User: The target is the ribosome-associated translation inhibitor RaiA, from Pseudomonadota.

Target sequence: METPLQISFRNMDPSEAVEANVREKASKLERFFDRITSCRVVIEAPHRHHHKGKLYNVRIDLTVPGKELVVTHSGPGNHAHEDVYVAIRDAFGAAARQLEDHARKIREA

Starting nanobody, numbered sequentially along the chain: QVQLVESGGGLVQAGGSLRLSCAASGSISDFIFMGWYRQAPGKQRELVAAIASRGRIKYADSVKGRFTLSRDNAKNTVYLQMNSLKPEDTAVYYCNVWDEEDYWGQGTQVTVSS

Predicted starting complex, target first:
Amino acid sequence: METPLQISFRNMDPSEAVEANVREKASKLERFFDRITSCRVVIEAPHRHHHKGKLYNVRIDLTVPGKELVVTHSGPGNHAHEDVYVAIRDAFGAAARQLEDHARKIREA
Amino acid sequence: QVQLVESGGGLVQAGGSLRLSCAASGSISDFIFMGWYRQAPGKQRELVAAIASRGRIKYADSVKGRFTLSRDNAKNTVYLQMNSLKPEDTAVYYCNVWDEEDYWGQGTQVTVSS
């Protein structure tokens, strides 16, 4: 992957498995959308002791020509280790759709 | 949950044409990408052509002008028309659908003889 990718974890320890999943999805975006110049992903685990956030939350910041695109998605409430992967999947799906819309606007402009 | 059925591969002489089909069984109402990858012996799998949900199509540089990706909106089917085939196009071609999950077909062999 040529595009700089930064992965940050909040309220959880870094996980090699989660990082690999994020890198795989980011690579798919880069192969399809060749104008991405940076990607930053923040993954936050649920806060169980502090009435903050009850779900995994994934934020993706993408830099493209002329704009930053920001996507935020919460995971499901199944209280399972797979919840983070669902949140990542959904966040990257939304990011892909925003990139497609942005690419169309550039071509029309 | 979703099964991909590929067809249309085979043996063809250089300069010839083939048409690959990939039909999805099951429901694909909200895909992100659909398309084709290929892998030649000893090489990494590479994107050949894919279509995004809103219609943007990406082709590998090596196939632009020779391959055409199309989609039948009514049947969740994607086609790859391969014209002016070259021996370097010889590979296993895989259908791929990235919905919420990443689905792959079993692959279909395309062999282009000189």

Every structure here, and every gain, loss or tie, is a computed estimate rather than a measurement.

Binder Ser53, in CDR2, hydrogen-bonds to target Glu100. Would you keep the S53T variant or drop it?

Model: Either way; predicted binding doesn't shift, so the starting design remains the incumbent, the best so far. Thr53 still reaches target Glu100, now through a backbone hydrogen bond, which may explain why the swap matters little.

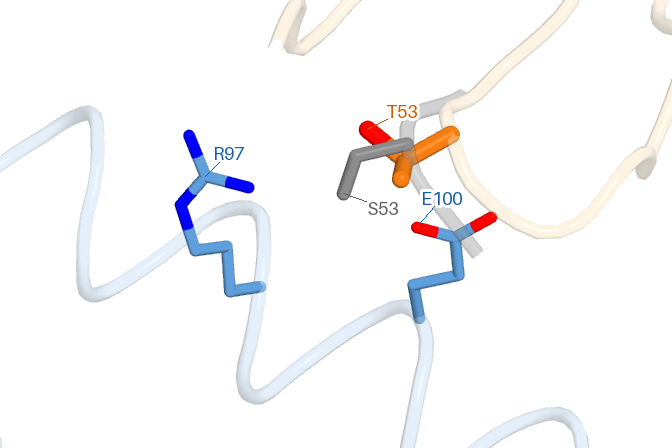
S53T near target Arg97 and Glu100, with the old side chain gray, the new one orange and target residues blue. The close-ups each come from a single predicted structure, whose polar contacts are dashed; a bond that most other predictions lack is treated as absent in the text.

User: The next candidate pairs A50Y with R54Y in CDR2. Binder Ala50 touches target Phe32. Binder Arg54 lies against target Glu100 and Asp101, making a backbone hydrogen bond to the first and a salt bridge to the second, close to the like-charged Arg97. Is predicted binding weaker or stronger?

Model: Much weaker, and the incumbent stays. No reliable binding arrangement emerges. Crowding at 50 or lost charge at 54 could be responsible; this pair cannot separate them.

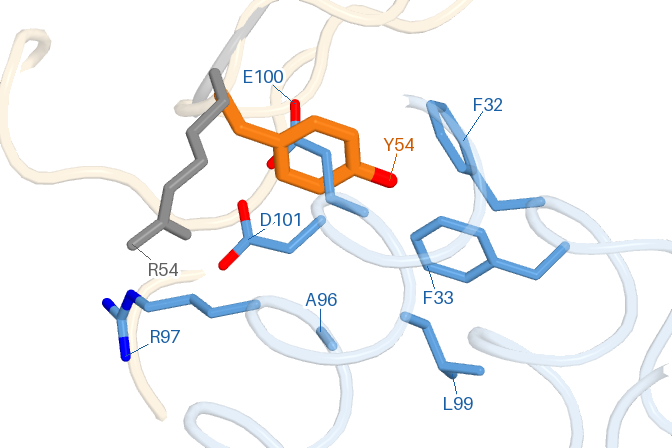
R54Y laid onto the incumbent's pose, near target Phe32, Arg97, Glu100 and Asp101.

User: Indicate whether R54I alone, replacing that salt-bridging arginine, raises, lowers or preserves predicted binding.

Model: It lowers it, so Arg54 stays. The complex cannot be modelled with confidence. Isoleucine has no charge to offer target Asp101, and probably suits this acidic patch poorly.

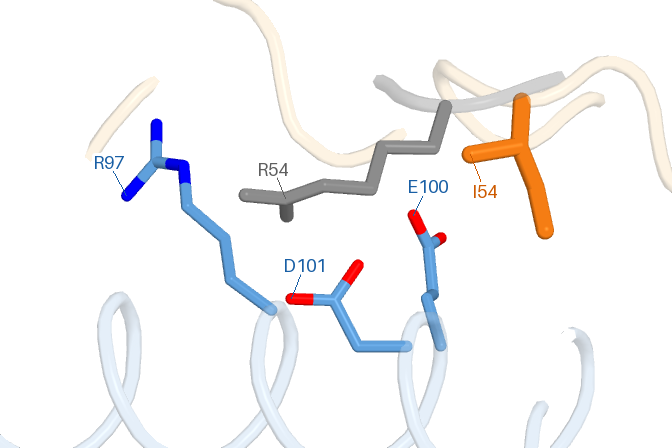
R54I with target Arg97, Glu100 and Asp101.

User: Binder Arg56, in CDR2, rests against target Phe32, Glu100 and Ala103, with a backbone hydrogen bond to Glu100 and the like-charged Arg107 nearby. Say what R56P does to the interaction.

Model: It loosens the predicted interaction and is dropped. No dependable pose results. Proline lacks an amide hydrogen and restricts the backbone, so it may disrupt the loop's hydrogen bonding to target Glu100.

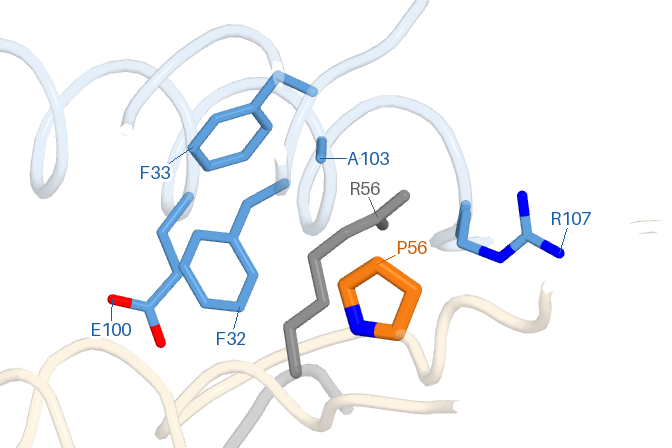
R56P with target Phe32, Glu100, Ala103 and Arg107.

User: Binder Asp30, in CDR1, only grazes target Arg97. Would you keep D30G or drop it?

Model: Either way; computed binding is about the same, and the incumbent retains Asp30. Glycine makes no consistent target contact, suggesting that the glancing touch contributes little in this design.

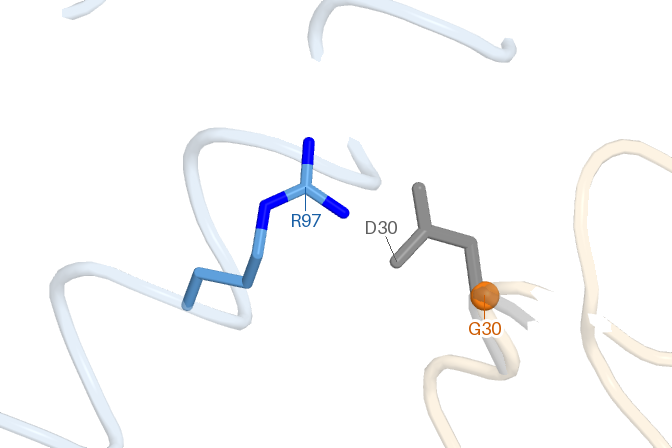
D30G beside target Arg97.

User: R54D reverses the charge of the binder residue paired with target Asp101. Weaker or stronger?

Model: Weaker, by prediction, so it is discarded. The binder's placement becomes uncertain. An aspartate would face target Glu100 and Asp101, likely turning attraction into repulsion.

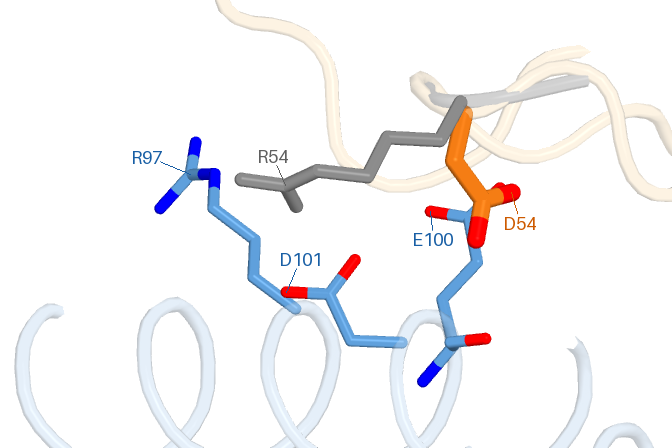
R54D laid onto the incumbent's pose, near target Arg97, Glu100 and Asp101.

User: Binder Lys58, in CDR2, lies against target Phe32 and forms a salt bridge with target Asp34. Does K58H raise, lower or preserve predicted binding?

Model: It preserves it, and the incumbent is unchanged. His58 loses the bridge and just brushes target Phe32. Binder Ala52 leaves that ring, and binder Ser53 and Arg54 each lose a hydrogen bond to target Glu100. However, binder Leu47 gains contact with target Phe32, and binder Ile32 with target Ala96 and Arg97, so gains may offset losses.

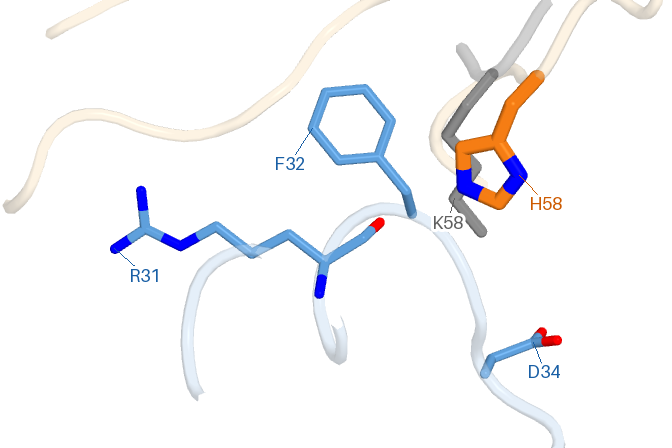
K58H with target Arg31, Phe32 and Asp34.

User: Binder Phe33, in CDR1, sits against two target rings, Phe32 and Phe33. What does F33L do to the interaction?

Model: It tightens the predicted interaction, and this candidate becomes the incumbent. Leu33 touches only target Phe32. A smaller hydrophobic side chain may fit more comfortably there, though the contacts alone don't explain the gain.

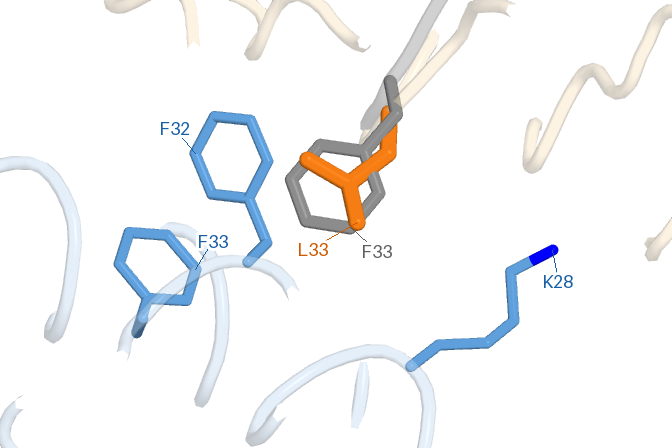
F33L with target Lys28, Phe32 and Phe33.

User: In CDR1, binder Ile32 rests on target Gly93, and the new Leu33 on target Phe32. Would you keep or drop I32D with L33R?

Model: Drop it; predicted binding suffers badly. No convincing complex forms in the model. Both substitutions put charges into nonpolar contacts, where shedding water is likely costly, but neither can be singled out here.

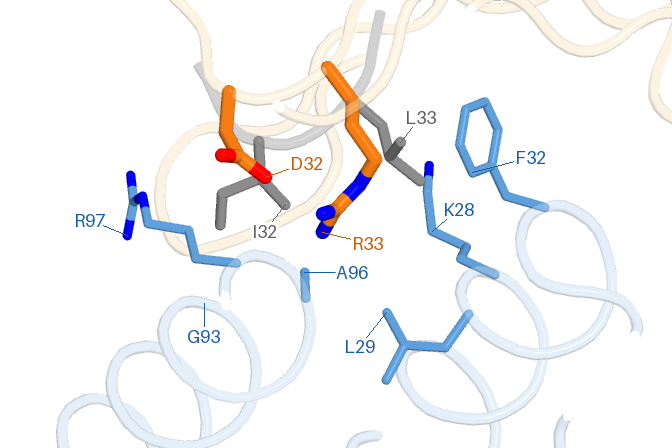
I32D and L33R laid onto the incumbent's pose, near target Lys28, Phe32, Gly93 and Arg97.

User: K58M replaces the binder lysine that meets target Phe32 and Asp34. Is the binder expected to be weaker or stronger?

Model: Far weaker, so Lys58 stays. The pose is unresolved. Methionine cannot form the salt bridge, but histidine also gave that up without penalty in the earlier design. Perhaps the site needs some polarity; the contacts don't settle it.

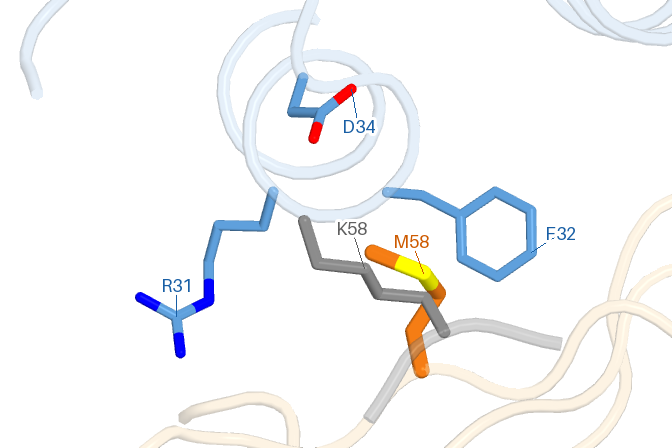
K58M with target Arg31, Phe32 and Asp34.

User: In the incumbent, binder Ser53 hydrogen-bonds to target Glu100 through both side chain and backbone. Indicate whether S53K raises, lowers or preserves predicted binding.

Model: It preserves it, and Ser53 remains. Lys53 makes no lasting target contact, and binder Arg54 loses its hold on target Glu100 and its bridge to Asp101. Binder Arg56 gains a salt bridge to target Glu100, which may compensate.

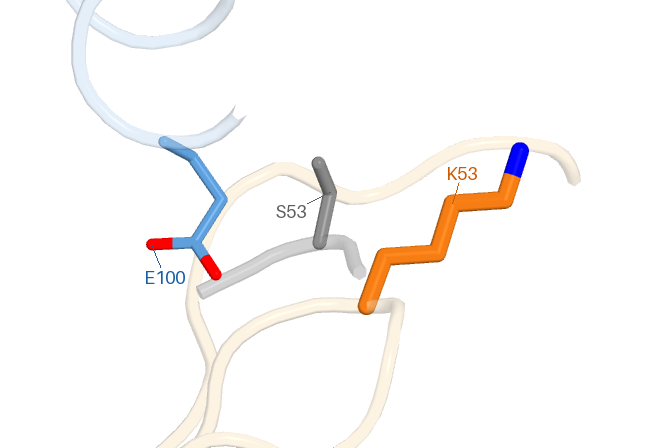
S53K beside target Glu100.

User: Binder Asp102, in CDR3, forms a salt bridge with target Lys28 while sitting near the like-charged target Glu24. Say what D102W does.

Model: It loosens the predicted interaction greatly and is rejected. No trustworthy pose remains. Tryptophan removes any repulsion from target Glu24, but losing the bridge and adding bulk among charged residues probably costs much more.

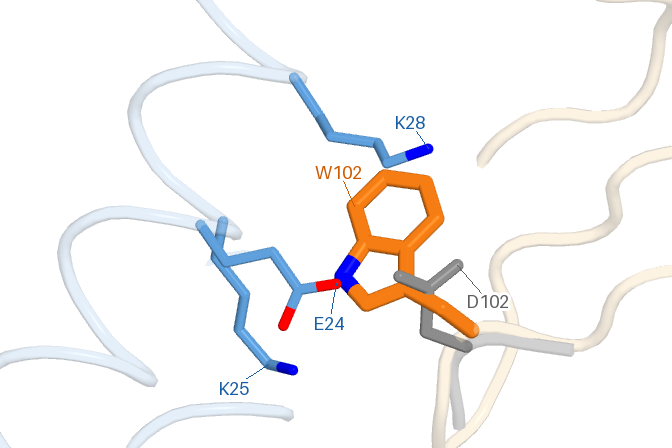
D102W with target Glu24, Lys25 and Lys28.

User: Binder Leu33 leans on target Phe32. Keep L33I or drop it?

Model: Either way; modelled binding holds level, and the incumbent keeps leucine. Ile33 touches the same ring, suggesting that size and hydrophobicity matter more here than branching.

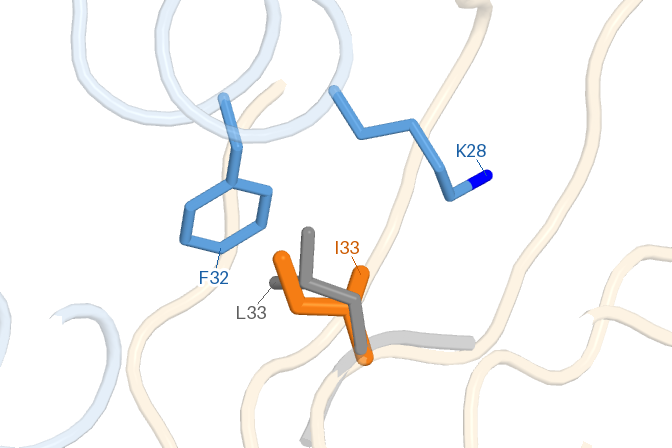
L33I with target Lys28 and Phe32.

User: This candidate combines L33K and R56L. Both original binder residues touch target Phe32, and Arg56 also meets target Ala103, near Arg107. Weaker or stronger?

Model: Much weaker in the prediction, so neither substitution carries forward. The binder finds no well-defined position. Lysine's charge in a hydrophobic contact is a plausible cause, though the pair doesn't isolate it.

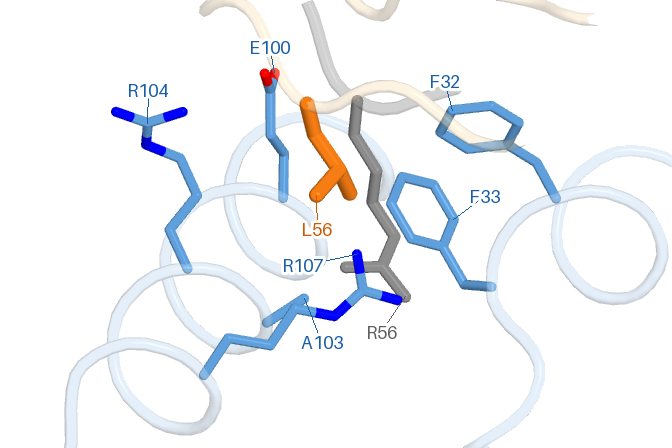
R56L with target Phe32, Glu100, Ala103 and Arg107.

User: Does L33R by itself, at that contact with target Phe32, raise, lower or preserve predicted binding?

Model: It lowers it sharply, and Leu33 stays. There is no credible pose. A positive charge likely fits badly against target Phe32, near Lys28. This substitution is enough to account for the earlier loss with I32D, whose own effect remains unknown.

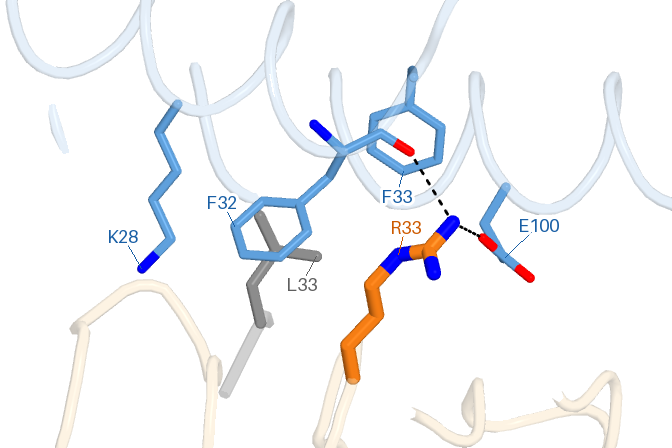
L33R with target Lys28, Phe32, Phe33 and Glu100.

User: Binder Arg54 now lies against target Glu100, makes backbone hydrogen bonds to it and to Arg104, and bridges to Asp101. What does R54Y alone do?

Model: It greatly loosens the predicted interaction, so the incumbent stands. The model yields no firm arrangement. Tyrosine, like isoleucine and aspartate, removes the positive charge, which appears to be what this site needs. The earlier loss alongside A50Y therefore says little about position 50.

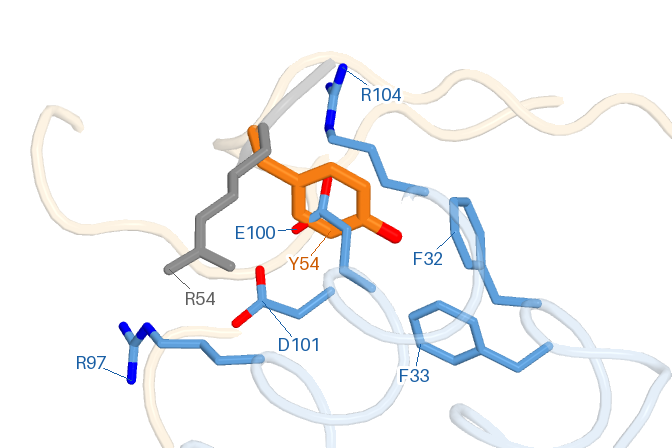
R54Y laid onto the incumbent's pose, near target Glu100, Asp101 and Arg104.

User: Binder Ser53 hydrogen-bonds to target Glu100, while binder Arg56 touches target Phe32 and Ala103, close to Arg107. Would you keep or drop S53N with R56L?

Model: Keep it; predicted binding improves, making this the incumbent. Asn53 retains a backbone hydrogen bond to target Glu100. Leu56 makes another and nestles against target Phe32, Phe33 and Glu100, while binder Arg54 gains packing against target Arg104. Leucine plausibly suits the aromatic patch and relieves repulsion from target Arg107, but the credit belongs to the pair. The result also points to Lys33 as the problem in the earlier R56L candidate.

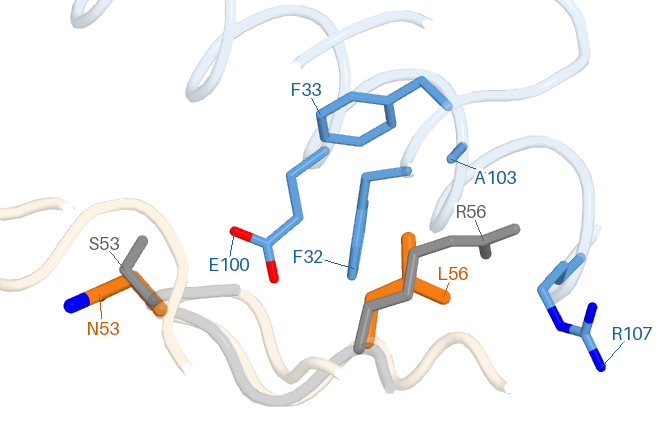
R56L and S53N with target Phe32, Phe33, Glu100 and Arg107.

User: Binder Arg54 rests against target Glu100 and Arg104, with a backbone hydrogen bond to Glu100 and a salt bridge to Asp101. Weaker or stronger with R54K?

Model: Stronger, as computed, and it becomes the incumbent. Lys54 keeps all those contacts, and binder Trp98 in CDR3 gains one with target Ala96. Lysine preserves the charge, and its slimmer tip may let the binder settle better.

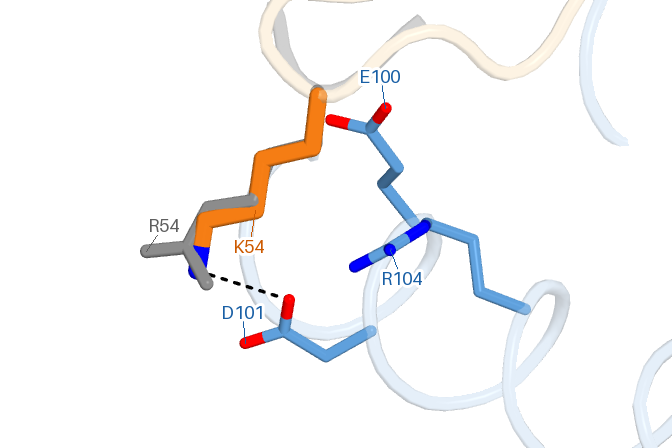
R54K with target Glu100, Asp101 and Arg104.

User: Binder Asp30 now forms a salt bridge with target Arg97, and binder Ala50 touches target Phe32. Indicate whether D30R with A50S raises, lowers or preserves predicted binding.

Model: It lowers it heavily, so the incumbent stays. The binder shifts: Arg30 has no stable target contact, and Ser50 only skims target Arg31. Binder Ile32 moves from target Gly93 to Phe32, binder Leu33 gains target Lys28 and Arg31, and binder Ala52 and Asn53 lose target Glu100. Charge reversal at 30, polarity at 50, or both may be responsible.

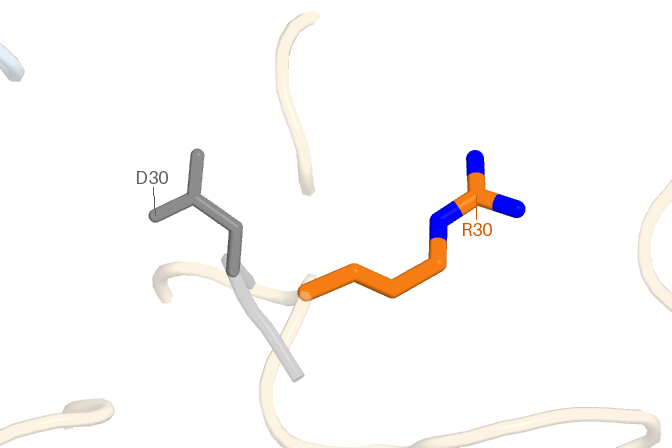
D30R, with the old binder laid onto the new pose and no target residue close enough to draw.

User: Which design is best overall?

Model: The one carrying F33L, S53N, R54K and R56L. It is predicted to bind far better than the start, with moderate confidence in its interface.

Final sequence: QVQLVESGGGLVQAGGSLRLSCAASGSISDFILMGWYRQAPGKQRELVAAIANKGLIKYADSVKGRFTLSRDNAKNTVYLQMNSLKPEDTAVYYCNVWDEEDYWGQGTQVTVSS

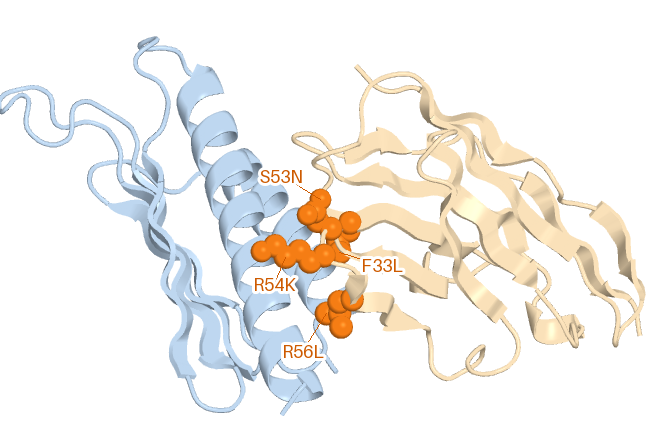
The final complex, with the target pale blue, the binder pale orange and the side chains that differ from the start as orange spheres.

User: What does this target want from a binder?

Model: The predictions favor a hydrophobic cluster around target Phe32, flanked by matched charges. Binder position 33 does best with leucine or isoleucine, joined by Ala50, Ala52 and Leu56, the last favored together with Asn53. Binder residues 53 to 56 hold target Glu100 through backbone hydrogen bonds. Binder Trp98, never varied, covers target Lys28, Leu29, Phe92 and Ala96.

Binder position 54 favors a positive charge, preferably lysine, facing target Asp101. Binder Asp102 pairs with target Lys28, and binder Lys58 with target Asp34, although histidine is tolerated at 58 in the starting design. Binder Asp30 and Glu101 bridge to target Arg97 and Arg89, with less evidence that they are needed.

The predictions argue against a positive charge at binder position 33, a hydrophobic, aromatic or acidic residue at 54, proline at 56, methionine at 58, tryptophan at 102, and the D30R and A50S combination.